The binder covers a largely helical surface of the antitoxin SocA-like Panacea domain-containing protein from Bacillales. Aromatic and aliphatic side chains make up one part of this surface, with an acidic, polar stretch on one side and the end of the target chain on the other. The binder is a helical minibinder of 89 residues. Every structure and every outcome described here is a computational prediction, and none has been measured.

Target sequence: MDIFSAAKYFLSKVDEEEGVLITHLKLQKIVYYAQAWYLAIYGRRLFEDKQFEAWAHGPVNPELFQVYRGYGYQPIPFPEDFDPTDYSRGEKDYLDQIWSLYGRFDAKYLEALTHKEEPWLSTRGDLPEGARCDTPISDDLMTEYYGGLVEDE

Starting binder sequence: MITPAEAVRYRRRMERRAAGDPRYDRLFRELARYKDSRSDEEAERALRRVAEAYRALGRPLSEDDLRAMAVFAAGGEEFIRRARELLER

Predicted structure:
Amino acid sequence: MDIFSAAKYFLSKVDEEEGVLITHLKLQKIVYYAQAWYLAIYGRRLFEDKQFEAWAHGPVNPELFQVYRGYGYQPIPFPEDFDPTDYSRGEKDYLDQIWSLYGRFDAKYLEALTHKEEPWLSTRGDLPEGARCDTPISDDLMTEYYGGLVEDE
Amino acid sequence: MITPAEAVRYRRRMERRAAGDPRYDRLFRELARYKDSRSDEEAERALRRVAEAYRALGRPLSEDDLRAMAVFAAGGEEFIRRARELLER
């Protein structure tokens, strides 16, 4: 799936009247979890050619960052060109499942969550908390950690 | 609603059962067609073929299998409800 299409799908949840706002940092974290859980569930990347790097504020895809950096810390608006017919049933159902888990949390909560999880922690290694890091978080780390949150029968 | 953690568990259980059994090839193909469908008509046709492929396994219907199939189909409660209706006939 195209990462920018997935990001747009999450942004289609924006509803100012209901208080649903999505900042760039929140968007990055939810998109990260979509990739991470897809690896754990299906054994392959949701975003075939994209990686998430272990930045100081949690996992970030640099290409997605470039698209949305102009909003700074401001909420990203509803995408005016959003068309639900651009998505397959499976794409919509999967992204809705991810949104149901993480969409209620703000960016600070999600950042703190990723900072407690092995994929980000192991990739950071001994780096100070605020240090720059552009090391990709490996598929194996995400697969093993999120798959390991589940007990086999 | 199936959580991602539950989805990992259901997927692994069905993959273990499917290992070395070519009858699951048809089932997985039809589940993928549901996942990739872009209309309710396409989804319903795929779902009917899922039911046919599942029956061909000769297994009694179980809630675990319904949920596992929903994972492979990237389907939700609507998938489970409709699949149960078709298979209980």

At the outset, the binder's first helix lays Pro4, Ala5, Ala7 and Val8 across a hydrophobic patch formed by the target's Trp37, Ala40, Ile41, Leu101 and Val150. The end of its second helix and the following loop run along target residues Asp86 to Gly90, making hydrogen bonds that involve the main chain. Each candidate carries one substitution and is compared with the working design, meaning the best design found up to that point.

The first candidate, Lys35Trp, is expected to be a much stronger binder. In the binder's second helix, Lys35 contributes through its main chain, which hydrogen bonds to the target's Ser88 and Gly90. Tryptophan preserves those bonds and adds a broad ring system that rests against Tyr38, Gly90 and Tyr94 of the target. An exposed glycine beside tyrosines offers good seating for an indole, and covering that surface probably explains the gain. Elsewhere, the binder's Arg12 draws closer to target Gly147, while its Met1 loses contact with Ser100 and its Arg11 gives up a hydrogen bond to the Tyr42 backbone. Trp35 enters the working design.

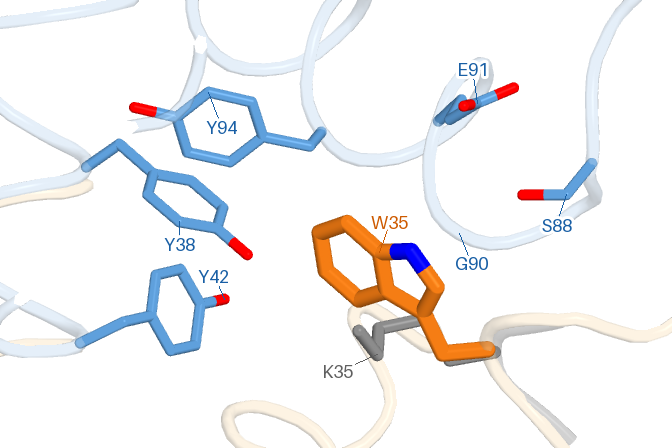
Lys35Trp with target residues Tyr38, Ser88, Gly90 and Tyr94, showing the old side chain in gray, the new one in orange and the target's residues in blue. In every panel, a dashed line is a polar contact in that particular model; the text follows the consensus of the predictions, so the two can differ.

With Ala74Ser, the modelled interaction is essentially unchanged. Ala74 lies in the loop after the binder's fourth helix, against the target's Gly90. Serine maintains that contact and adds hydrogen bonds to the backbone of Gly90 and Tyr94. A hydroxyl must shed water to make such bonds, so the exchange may simply break even. The working design retains alanine.

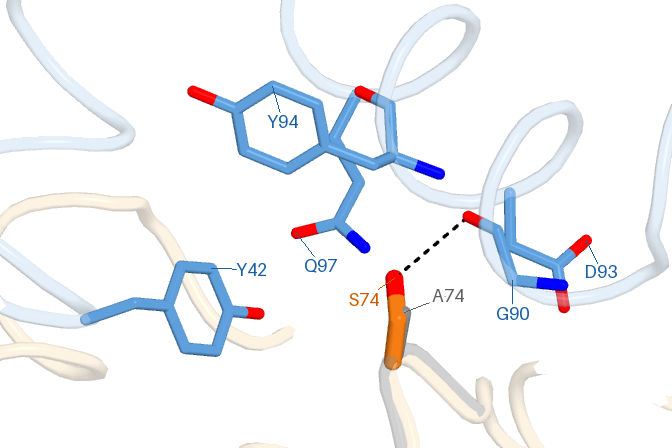
Ala74Ser beside target residues Gly90, Asp93 and Tyr94.

Arg11Met makes the modelled interaction stronger. Arg11, in the binder's first helix, lies against the target's Ile41 and hydrogen bonds to its backbone. Methionine forfeits that bond and only grazes Ile41 and Tyr42, while the binder's Val8 picks up a contact with target Gly147. These contacts alone do not account for the improvement, although a neutral, flexible side chain may be easier to accommodate than a charge beside these hydrophobic residues. Met11 is carried forward.

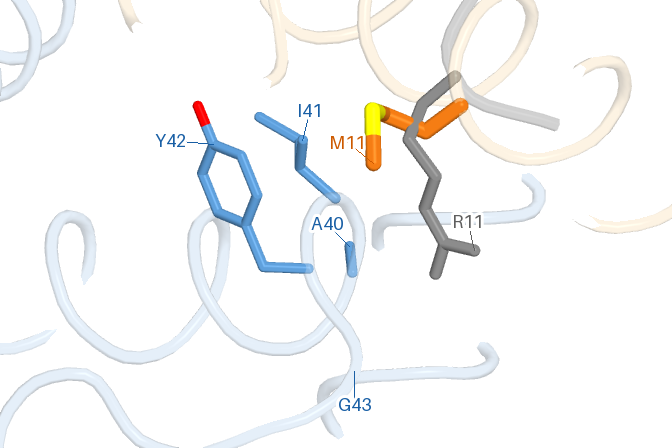
Arg11Met next to target residues Ala40, Ile41 and Tyr42.

The Gly76Val candidate is expected to be a weaker binder. Gly76, in a binder loop, makes no consistent contact with the target, and valine merely brushes the target's Asp93. The binder's Val71 gains packing with Tyr42, but its Val8 loses Gly147. A branched side chain may restrict a turn that glycine makes easily, and an aspartate offers it little hydrophobic surface in return. Glycine stays.

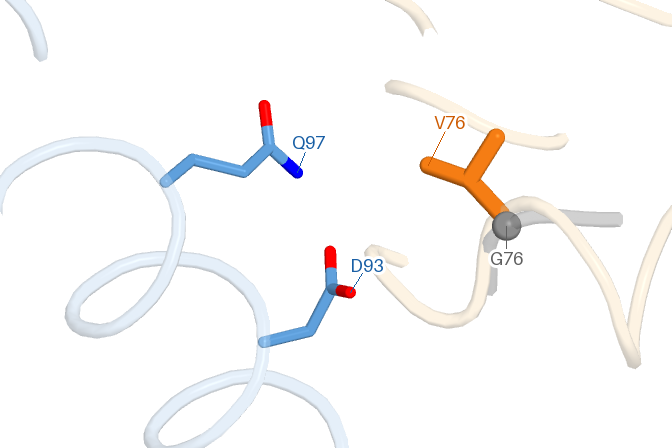
Gly76Val near target residues Asp93 and Gln97.

The modelled interaction weakens with Asp36Glu. At the end of the binder's second helix, either acid has only a glancing contact with the target's Ser88. The neighbouring Trp35 even gains a contact with target Glu91, so the contacts leave the loss unexplained. The working design keeps Asp36.

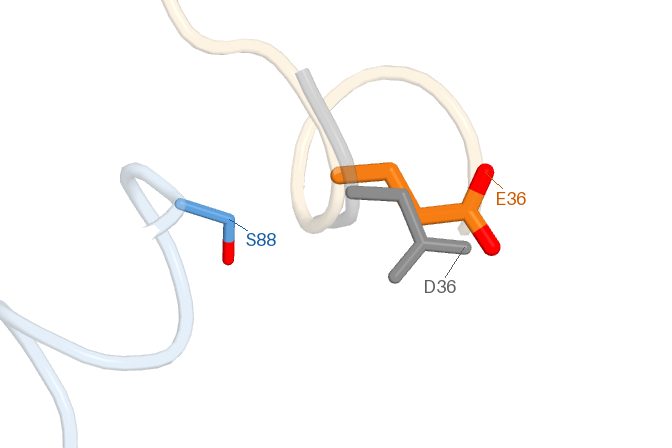
Asp36Glu alongside target residue Ser88.

Asp40Glu is expected to bind about as well as the working design. Asp40, at the start of the binder's third helix, forms a salt bridge with the target's Arg89, and glutamate forms the same bridge. The long, mobile arginine can presumably meet a carboxylate at either distance. Aspartate remains in place.

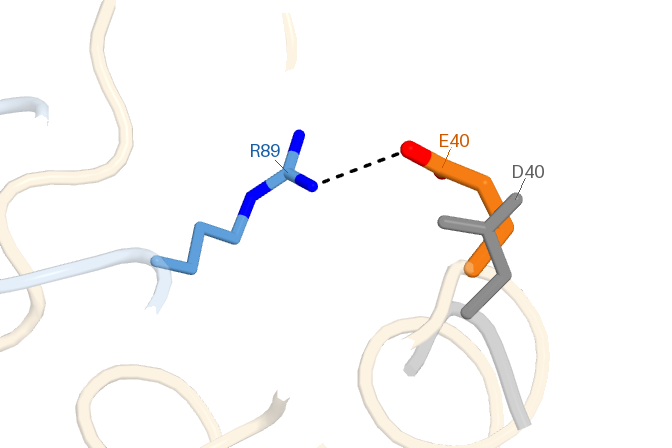
Asp40Glu with target residue Arg89.

Next comes Arg12Asp, which gives a weaker modelled interaction. In the current working design, Arg12 extends from the binder's first helix and lightly touches the target's Thr143 and Gly147. Aspartate has no lasting contact with the target at all. It is probably too short to span the gap, and its charge is poorly matched to the acidic end of the target chain. Arg12 is retained.

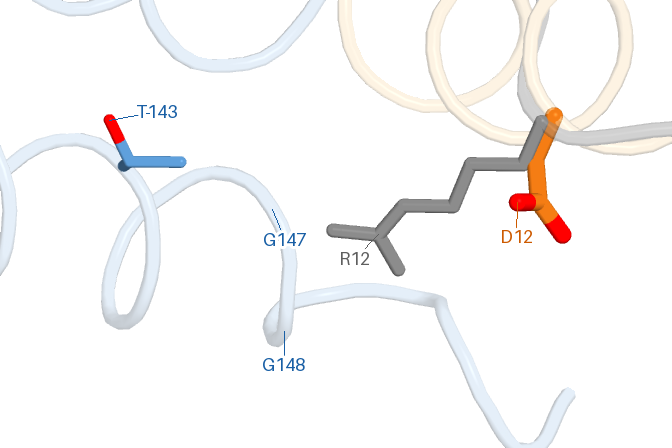
Arg12Asp near target residues Thr143, Gly147 and Gly148.

For Arg38Glu, the expectation is a much weaker binder. From the loop between the binder's second and third helices, Arg38 donates a hydrogen bond to the backbone of the target's Asp86 and leans against Ser88. Glutamate still touches Ser88, but it cannot donate that bond, and it brings negative charge near the target's Asp86 and Glu91. The lost bond and charge repulsion may both contribute. The binder's Met1 regains its contact with target Ser100, evidently without making up the difference, and the substitution is dropped.

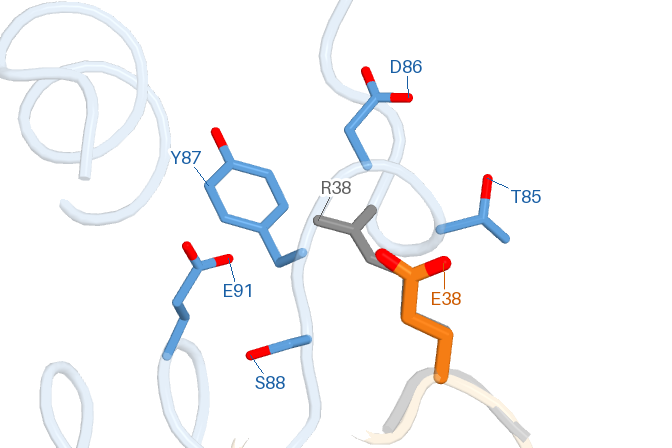
Arg38Glu beside target residues Asp86, Ser88 and Glu91.

Ala74Gly is expected to be a stronger binder. Without the methyl group that rested against the target's Gly90, this binder loop position only skims Arg89, Gly90 and Asp93. The gains appear elsewhere: the binder's Met11 and Val71 both settle against target Tyr42, and its Arg9 meets Val150. Since alanine and serine perform alike here, one reading is that removing the side chain altogether, or freeing the loop's backbone, lets the surrounding helices seat more closely. Gly74 joins Trp35 and Met11 in the working design.

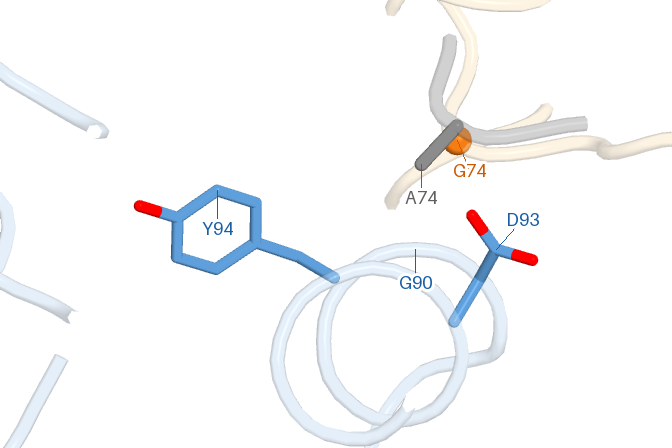
Ala74Gly with target residues Gly90, Asp93 and Tyr94.

Arg45Glu leaves the modelled interaction much as it was. Neither side chain at this position in the binder's third helix engages the target, which probably explains why a full charge reversal is tolerated. The binder's Met1 gains contacts with the target's Gln97 and Ser100, to no clear effect. The working design keeps Arg45.

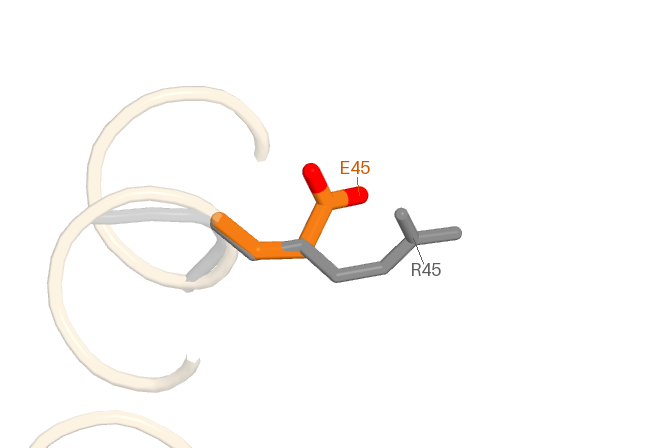
Arg45Glu, with no target residue close enough to be drawn.

With Ala19Arg, the candidate is expected to be neither a stronger nor a weaker binder. The position lies in the loop after the binder's first helix, where alanine has no regular contact with the target and even the long arginine finds no partner. Positive charge at this distance seems to bring no benefit, despite the target's many acidic residues. Ala19 stays.

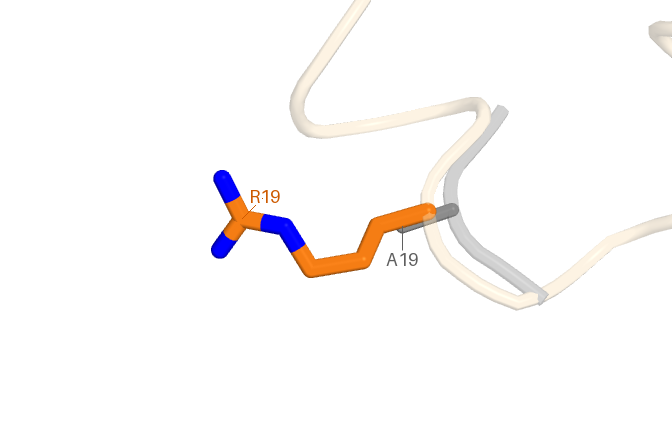
Ala19Arg, with no target residue near enough to appear.

The modelled interaction holds roughly steady with Ala5Glu. Ala5, early in the binder's first helix, now makes only slight contact with the target's Trp37, Leu149 and Val150. Glutamate reaches further and lies against Trp37 and Val150. Any benefit from that packing may be offset by placing a carboxylate at the edge of a hydrophobic patch. The substitution is not adopted.

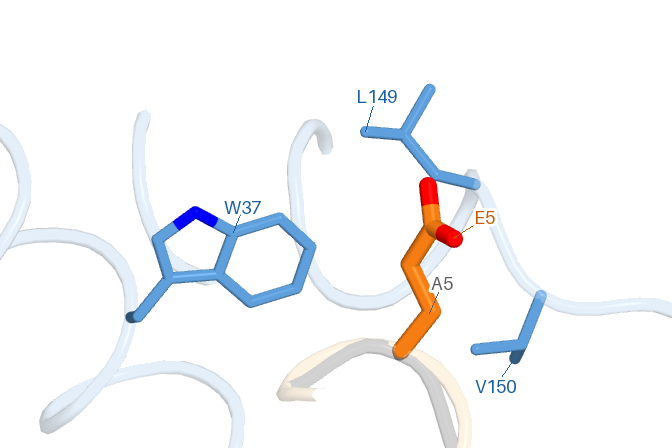
Ala5Glu next to target residues Trp37, Leu149 and Val150.

Arg12Leu yields what is expected to be a weaker binder. In the present working design, the binder's Arg12 lies against the target's Gly147 and hydrogen bonds to its backbone, whereas leucine loses touch with the target. Both an acidic and a hydrophobic replacement have now fared worse, so repulsion alone is unlikely to be the explanation. The position seems to need arginine's reach and its ability to donate hydrogen bonds, and Arg12 is kept.

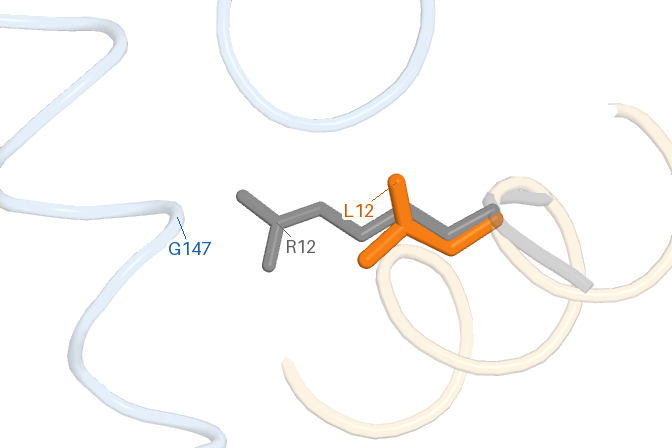
Arg12Leu with target residue Gly147.

Glu41Ala makes no appreciable difference to the modelled interaction. Although it follows Asp40 in the binder's third helix, this position has no persistent target contact as either glutamate or alanine, so there is apparently little to lose by trimming it. A new contact between the binder's Met1 and target Gln97 brings no evident advantage. Glu41 remains.

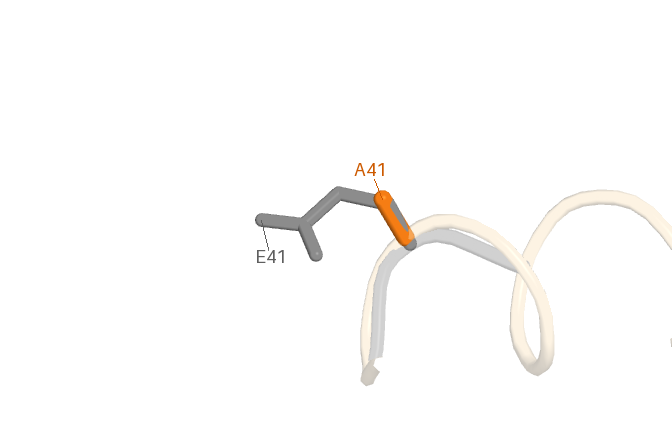
Glu41Ala, with no target residue within drawing distance.

With Met11Glu, the modelled interaction gets weaker. The binder's Met11 rests against the ring of the target's Tyr42, while glutamate contacts Ile41 instead. That trades a favourable pairing of methionine with an aromatic ring for a carboxylate beside a hydrocarbon side chain. Methionine has now done better than both arginine and glutamate, which suggests that this site prefers a nonpolar residue to a charge of either sign. The working design retains Met11.

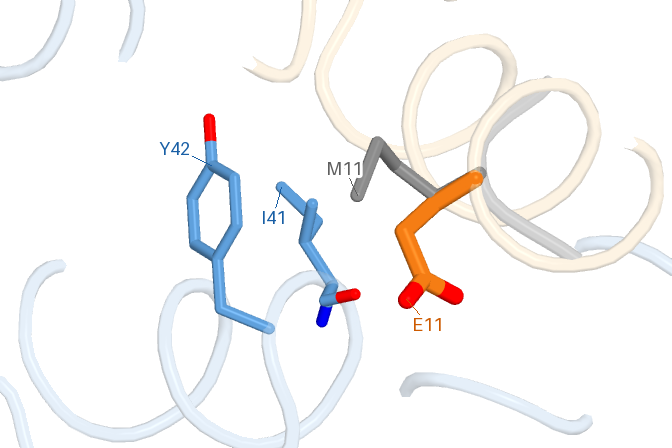
Met11Glu beside target residues Ile41 and Tyr42.

The best design overall combines Lys35Trp, Arg11Met and Ala74Gly. It is expected to be a much stronger binder than the starting design, and its interface is predicted with confidence.

Final binder sequence: MITPAEAVRYMRRMERRAAGDPRYDRLFRELARYWDSRSDEEAERALRRVAEAYRALGRPLSEDDLRAMAVFAGGGEEFIRRARELLER

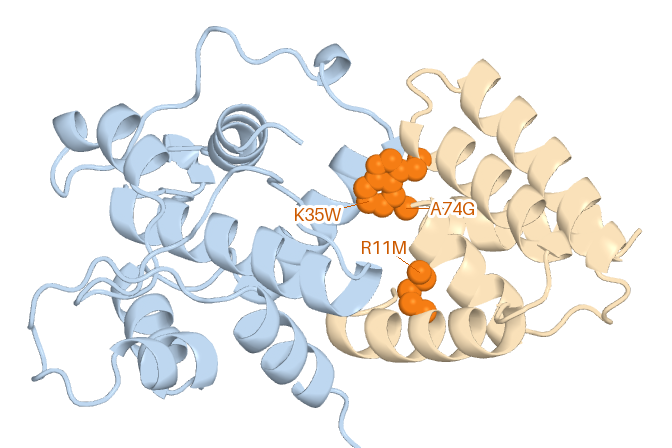
The final complex, with the target in pale blue, the binder in pale orange and the side chains that differ from the start as orange spheres.

For this target, the predictions favor a large aromatic side chain at binder position 35, covering the target's Tyr38, Tyr42, Gly90 and Tyr94 while its main chain bonds to Ser88 and Gly90. They also favor a nonpolar residue such as methionine at position 11, against Tyr42. The binder's Pro4, Ala7 and Val8 cover the patch around target Trp37 and Ile41, and its Tyr34, Ser37 and Ala43 gather around Arg89, although none of these was varied. Either acid at position 40 serves to pair with Arg89.

Arginine is preferred at binder position 12, where it reaches the Gly147 backbone, and at position 38, although the final model shows Arg38 against Ser88 without its earlier bond to Asp86. Glycine is favored at loop positions 74 and 76, while the substitutions at 5, 19, 41 and 45 make little difference. The changes predicted to weaken binding, and so to be avoided, are an acid at 11, 12 or especially 38, leucine at 12, valine at 76, and lengthening Asp36 to glutamate.